Editing a nanobody against the endoribonuclease YbeY

The starting design was a 121-residue nanobody that sat against a largely helical surface of YbeY, an endoribonuclease from Limosilactobacillus reuteri subsp. reuteri. All structures and binding effects described here were computed, not measured.

Target: MDLEIFDQTTAQLPNEQLEMVRDLLQYAAKELSLSENTEMSLTFVNNPEIKKLNAQYRNVDRATDVLSFAAEEAGDETPIIMDPEMAAEIPVNLGDLFISIDKVAEQAKFLGHSVDRELGFLAVHGFLHLNGYDHEEPADEEKMFKLQREILDGYGLTR

Starting design: QVQLVESGGGMVQPGGSLRLSCAASGFAFEYASLSWVRRAPGKGPEWVSTIAGFDDATSYAESVEGRFTISRDNAKNTLYLQMNSLKPEDTALYYCAKIALYGSPDGYDYWGQGTQVTVSS

Computed backbone of the complex, before any changes:
Amino acid sequence: MDLEIFDQTTAQLPNEQLEMVRDLLQYAAKELSLSENTEMSLTFVNNPEIKKLNAQYRNVDRATDVLSFAAEEAGDETPIIMDPEMAAEIPVNLGDLFISIDKVAEQAKFLGHSVDRELGFLAVHGFLHLNGYDHEEPADEEKMFKLQREILDGYGLTR
Amino acid sequence: QVQLVESGGGMVQPGGSLRLSCAASGFAFEYASLSWVRRAPGKGPEWVSTIAGFDDATSYAESVEGRFTISRDNAKNTLYLQMNSLKPEDTALYYCAKIALYGSPDGYDYWGQGTQVTVSS
Repeated sequence: MDLEIFDQTTAQLPNEQLEMVRDLLQYAAKELSLSENTEMSLTFVNNPEIKKLNAQYRNVDRATDVLSFAAEEAGDETPIIMDPEMAAEIPVNLGDLFISIDKVAEQAKFLGHSVDRELGFLAVHGFLHLNGYDHEEPADEEKMFKLQREILDGYGLTR
Repeated sequence: QVQLVESGGGMVQPGGSLRLSCAASGFAFEYASLSWVRRAPGKGPEWVSTIAGFDDATSYAESVEGRFTISRDNAKNTLYLQMNSLKPEDTALYYCAKIALYGSPDGYDYWGQGTQVTVSS
């Protein structure tokens, strides 16, 4: 998977955390059997920036922990596929994630998790949303969270 | 439809114990993060304890650490709060609250009705 990671936070994340998130999402892509042509981005921000994004694109004037903008759900970026070999050459864009590192720190403390555990959890959660999983109904919720647990446990991300 | 129903409150002397229960339905209980929150007379809500979804990691307010234990039984969809060494300042209405799912606005999205705990001699 072609994963672009941007750090727009004031304090900047340690390289070890950026590398862990990259490795985790590459593992998750393999677990979903995504093509090597799959693309996505992940941008780390602080609460002010994610609040602006949430207000601008979702009409909710509050900070949140993760925002996902799925390209496939937008519907207007679907390519015309003429044959299977050409379709295999076209990149599959999942979309973009935004994660507030301020919310990660708050939630890690509140839940009794390490920052790495909470960060990885949010990254996988947003990644599953970009892949069309949701939690609108209890059955959908169960399916998504079971898969999320399987990915985190298989990678070995502990508390 | 999400429902949270607390029980187990009552009157107890200082130094006594109570166990609160919260029966839950309408969501994937094992994966949800849940809190106990209390409201003393004339005060705003005070966070007591949280149990995390997925791994059952726990956290406590400093005022209750070492005396209260949060736990849950996923087979019964029930959250518990074991309260030991109770003090008059623990007198409050105790709520079970569900933490909003990731990617939603932060905070609690569902609350129970509360169960009254009164600690007096």

Numbering is sequential along each chain, not by an antibody scheme. The binder's Phe54, in CDR2, lay against target Phe121, Phe145 and Arg149, while Tyr102, in CDR3, met target Phe121, Leu122 and His125. Binder Trp47, Thr50 and Ile99 gathered around target Phe110, and CDR1 ran along the target helix bearing Glu141, Phe145 and Arg149. Each variant was compared with the parent sequence, the best design up to that point.

F27R+E30W, both in CDR1, weakened the modelled interaction. Trp30 lay across target Phe145, Lys146 and Arg149 but gave up Glu30's salt bridge to that arginine. Arg27 only grazed the target, and binder Ala28 lost its backbone hydrogen bond to target Glu141. The added packing may not have repaid the lost polar contacts.

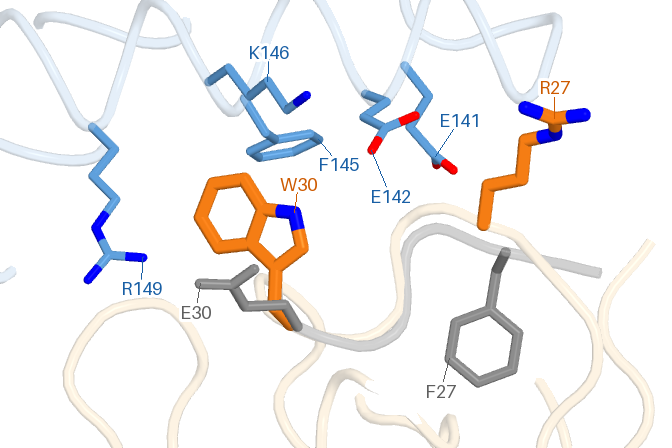
E30W and F27R beside target Glu141, Phe145 and Arg149, with old side chains gray, new ones orange and target residues blue. The close-ups each come from a single predicted structure, whose polar contacts are dashed; some don't hold up in repeat predictions, and the text doesn't count them.

Y31F+F54W brought a predicted loss. Both original rings had rested on target Phe145, and the edits removed a hydroxyl from one and enlarged the other. The variant could not be placed reliably, so its contacts offered no explanation.

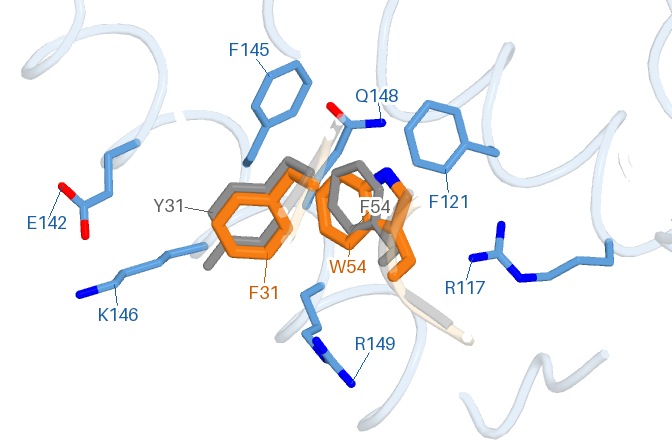
F54W and Y31F with target Phe121, Phe145 and Arg149.

With T50V+G103V, the prediction hardly moved. Val50 in CDR2 kept threonine's contact with target Phe110, suggesting that the hydroxyl was dispensable. In CDR3, Val103 leaned on target Arg62 but lost glycine's backbone hydrogen bond to target Asp65, possibly an even trade.

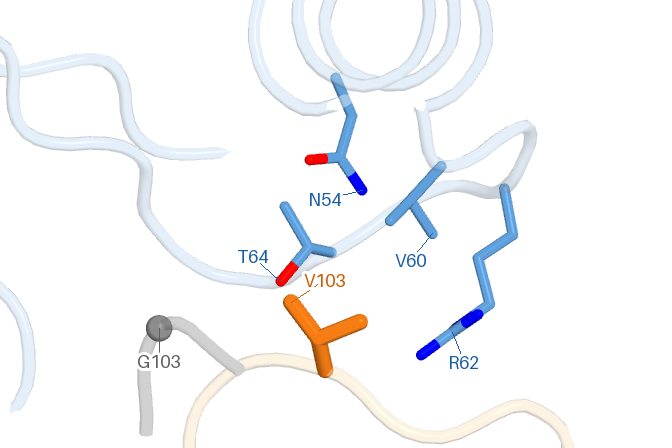
G103V near target Val60, Arg62 and Thr64, with the old binder laid onto the new pose.

Y31R+S104R made the modelled interaction much weaker. Tyr31 had covered target Phe145, whereas Ser104 in CDR3 had only brushed target Thr64. No dependable pose emerged, leaving the lost ring and the added positive charges as possible causes.

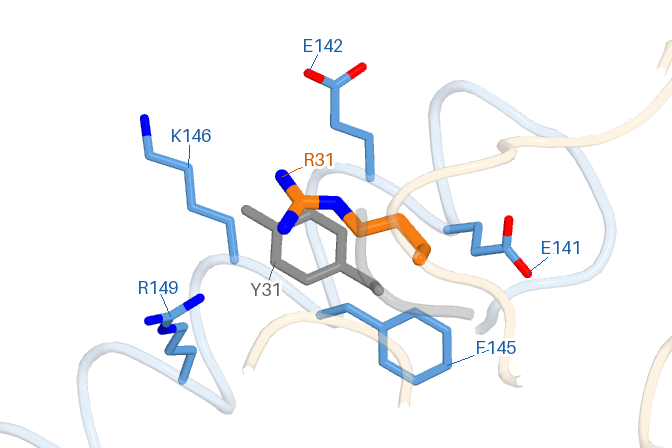
Y31R beside target Glu142, Phe145, Lys146 and Arg149.

F54Y+Y102M produced a large predicted loss. Again the binder had no trustworthy placement. Methionine could not reproduce Tyr102's flat ring or its hydrogen bond to target Glu118, a plausible cost, although the accompanying edit at 54 prevented a firm attribution.

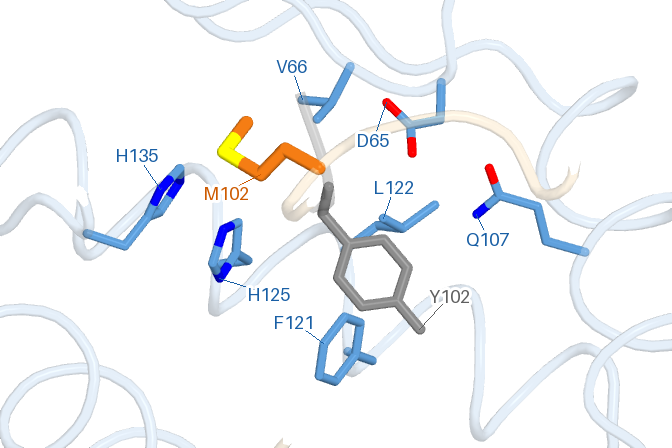
Y102M among target Phe121, Leu122 and His125.

S33T+S104D left predicted binding about level. Thr33 in CDR1 skimmed target Leu111, as serine had. Asp104 gained a backbone hydrogen bond to target Thr64, while binder Leu101 shifted from target His135 and Phe145 to Gln107. These changes may have cancelled out.

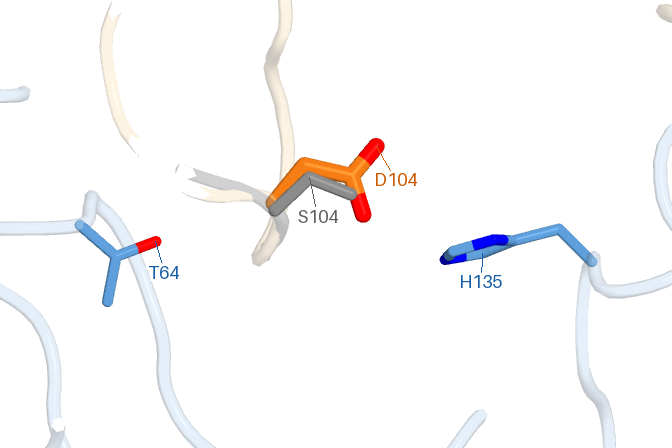
S104D with target Thr64 and His135.

F54Y+L101Y made little difference to the modelled interaction. Tyr54 held on to target Phe121 and Arg149 but lost Phe145. In CDR3, Tyr101 kept leucine's contacts with target His135 and Phe145 and added a hydrogen bond to target Glu141, perhaps offsetting a cost at 54. The starting design remained the parent sequence.

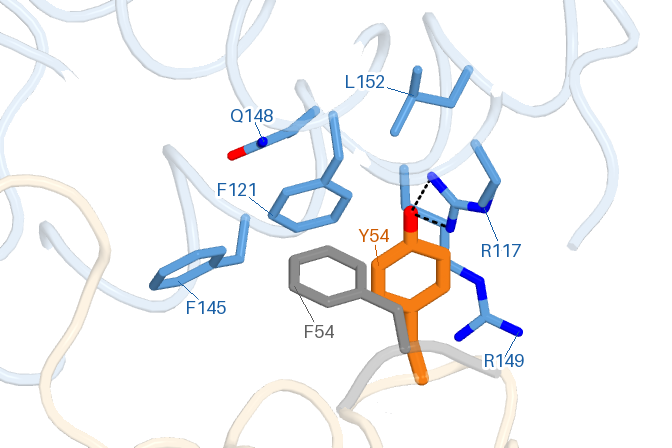
F54Y among target Phe121, Phe145 and Arg149.

F54M+S104E gave a predicted gain, and both edits entered the parent sequence. Met54 preserved the packing against target Phe121, Phe145 and Arg149, along with the backbone hydrogen bond to that arginine. Glu104 added a backbone hydrogen bond to target Thr64. A flexible, nonpolar methionine may have fitted between the target's rings more comfortably than phenylalanine. Asp104 had made the same Thr64 bond without a net benefit, which hinted at a role for Met54, but neither edit was tested alone.

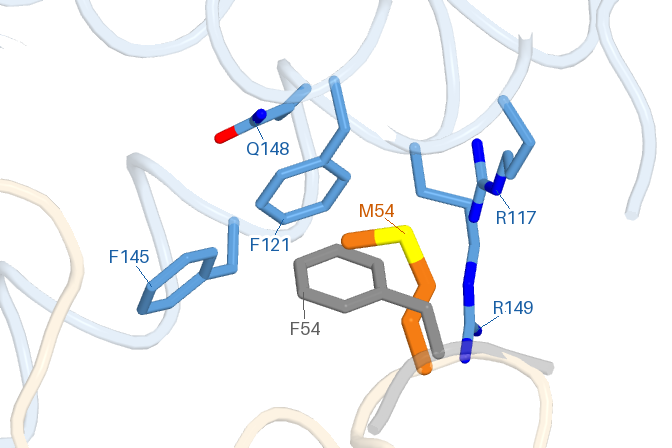
F54M with target Phe121, Phe145, Gln148 and Arg149.

Against this new parent sequence, S33T+M54Y weakened the modelled interaction. Thr33 again made only glancing contact with target Leu111. Tyr54 kept methionine's packing partners but lost the backbone hydrogen bond to target Arg149, and binder Ala57 came away from target Gly112. The stiffer, larger side chain may have displaced CDR2.

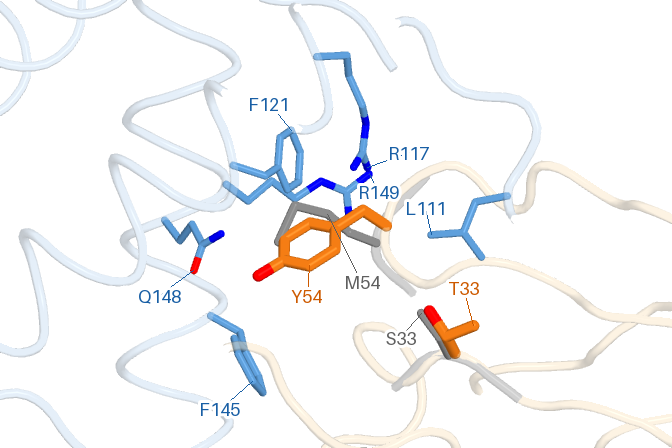
M54Y and S33T with target Leu111, Phe121, Phe145 and Arg149.

For A57Y+G103K, the predicted loss was large. Ala57 in CDR2 had nestled against target Gly112 and Arg159, and the backbone of Gly103 had bonded to target Thr64 and Asp65. Long side chains may have crowded these close approaches, but there was no reliable pose to confirm it.

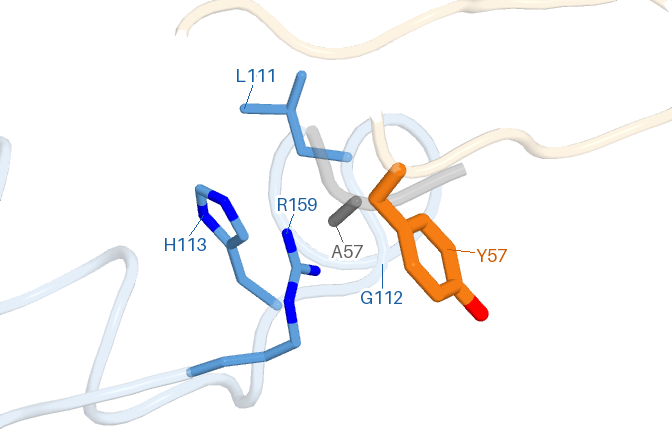
A57Y beside target Gly112, His113 and Arg159.

M54Y+A57G left the modelled interaction far weaker. Tyr54 lost both the contact with target Phe145 and the backbone bond to target Arg149. Gly57, lacking alanine's methyl group, scarcely reached the target, and binder Glu104 lost its bond to target Thor64. Together the edits seemed to loosen the seating of CDR2.

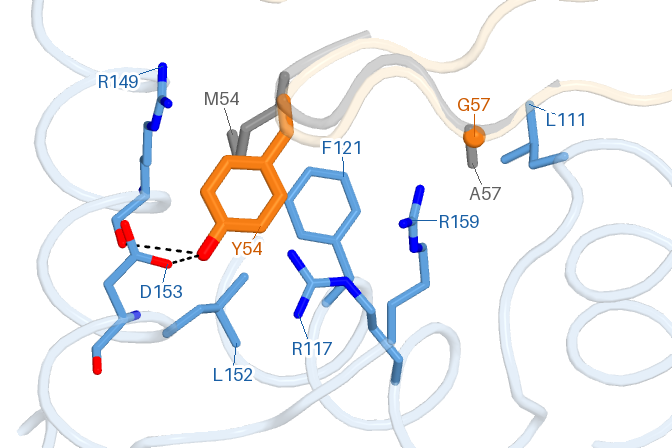
M54Y and A57G with target Leu111, Phe121, Arg149 and Arg159.

S35W+G103K resulted in a predicted loss. Trp35 in CDR1 pressed against target Phe110, which serine had hardly reached. Lys103, however, gave up glycine's backbone bonds to target Thor64 and Asp65 for only faint contacts, and binder Leu101 left target His135 and Phe145. Even a new salt bridge from binder Lys98 to target Glu141 apparently did not compensate.

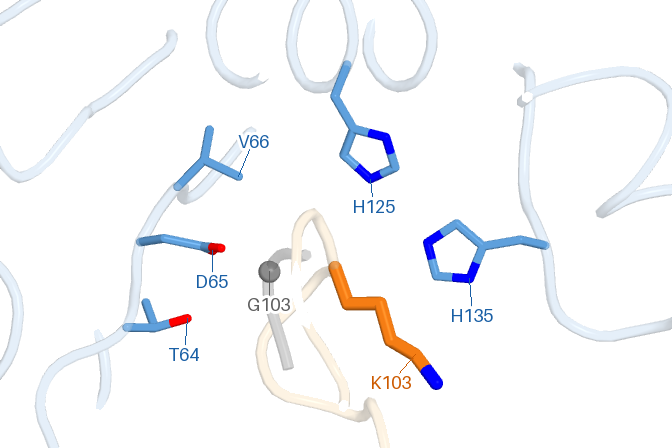
G103K near target Thr64, Asp65, His125 and His135.

With A100P+L101R, the modelled interaction got stronger, and the pair was carried forward. Leu101 had simply rested against target Glu141. Arg101 formed a salt bridge with it while still lying along target His135 and Phe145, a setting suited to a long side chain with a charged tip. Binder Tyr102 also gained a backbone hydrogen bond to target His125. Neither alanine nor proline at 100 made steady contact, though proline may have contributed by stiffening CDR3.

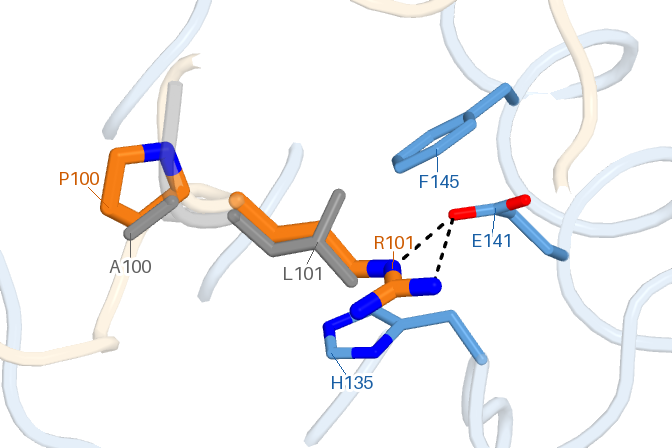
L101R and A100P with target His135, Glu141 and Phe145.

S35N+T58S caused a large predicted loss. Binder positions 35 and 58, the latter in CDR2, touched the target only lightly before and after, so their own contacts explained little. Elsewhere, binder Arg101 abandoned target His135, Glu141 and Phe145 for target Leu111 and a salt bridge with Glu118, suggesting an indirect effect on CDR3.

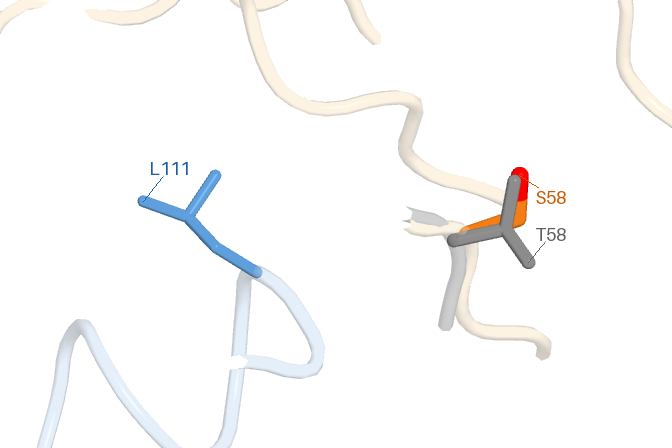
T58S beside target Leu111.

A57S+P105S delivered a predicted gain and was kept. Ala57 had only grazed the target in this parent sequence, whereas Ser57 stayed small and added a hydrogen bond to target Arg159. In CDR3, Ser105 gave up proline's packing against target Val60. Binder Thr50 also left target Phe110, and binder Asp106 lost a backbone bond to target Arg62. The new hydrogen bond was the most visible explanation, though a more flexible CDR3 could also have helped.

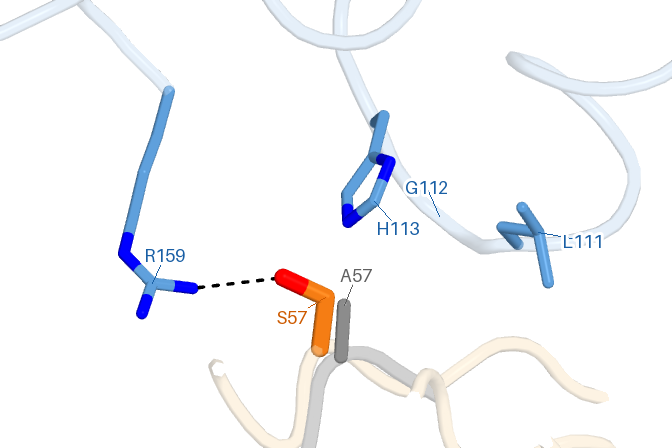
A57S with target Leu111, Gly112, His113 and Arg159.

The best design overall carried F54M+A57S+A100P+L101R+S104E+P105S. Its modelled interaction was far stronger than that of the starting design, and its interface was predicted with moderate confidence.

Final design: QVQLVESGGGMVQPGGSLRLSCAASGFAFEYASLSWVRRAPGKGPEWVSTIAGMDDSTSYAESVEGRFTISRDNAKNTLYLQMNSLKPEDTALYYCAKIPRYGESDGYDYWGQGTQVTVSS

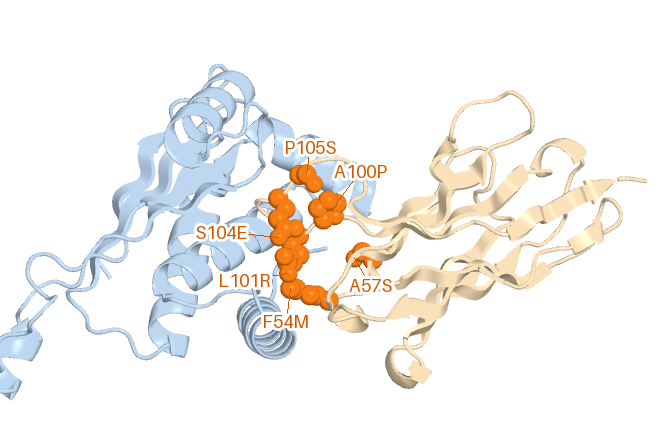
The whole final complex, with the target pale blue, the binder pale orange and side chains that differ from the start as orange spheres.

Against this surface of YbeY, the predictions favored a flexible nonpolar side chain at binder position 54, against target Phe121 and Phe145, and a long cation at 101 that reached target Glu141 while staying on His135 and Phe145. They favored a small hydrogen-bonding residue at binder position 57 and keeping the tyrosines at 31 and 102. Glycine at 103 preserved a backbone bond to target Asp65, though valine was tolerated. Around these, binder Trp47 and Ile99 covered target Phe110, and binder Glu30, Asp55 and Asp106 paired with target Arg149, Arg117 and Lys103, respectively.

The choices to avoid, by the same predictions, were tyrosine or tryptophan at binder position 54, tyrosine or glycine at 57, lysine at 103 and replacements of Ser35, none of which appeared in an improved variant. Because every edit came with a partner, each of these single-position preferences remained an inference.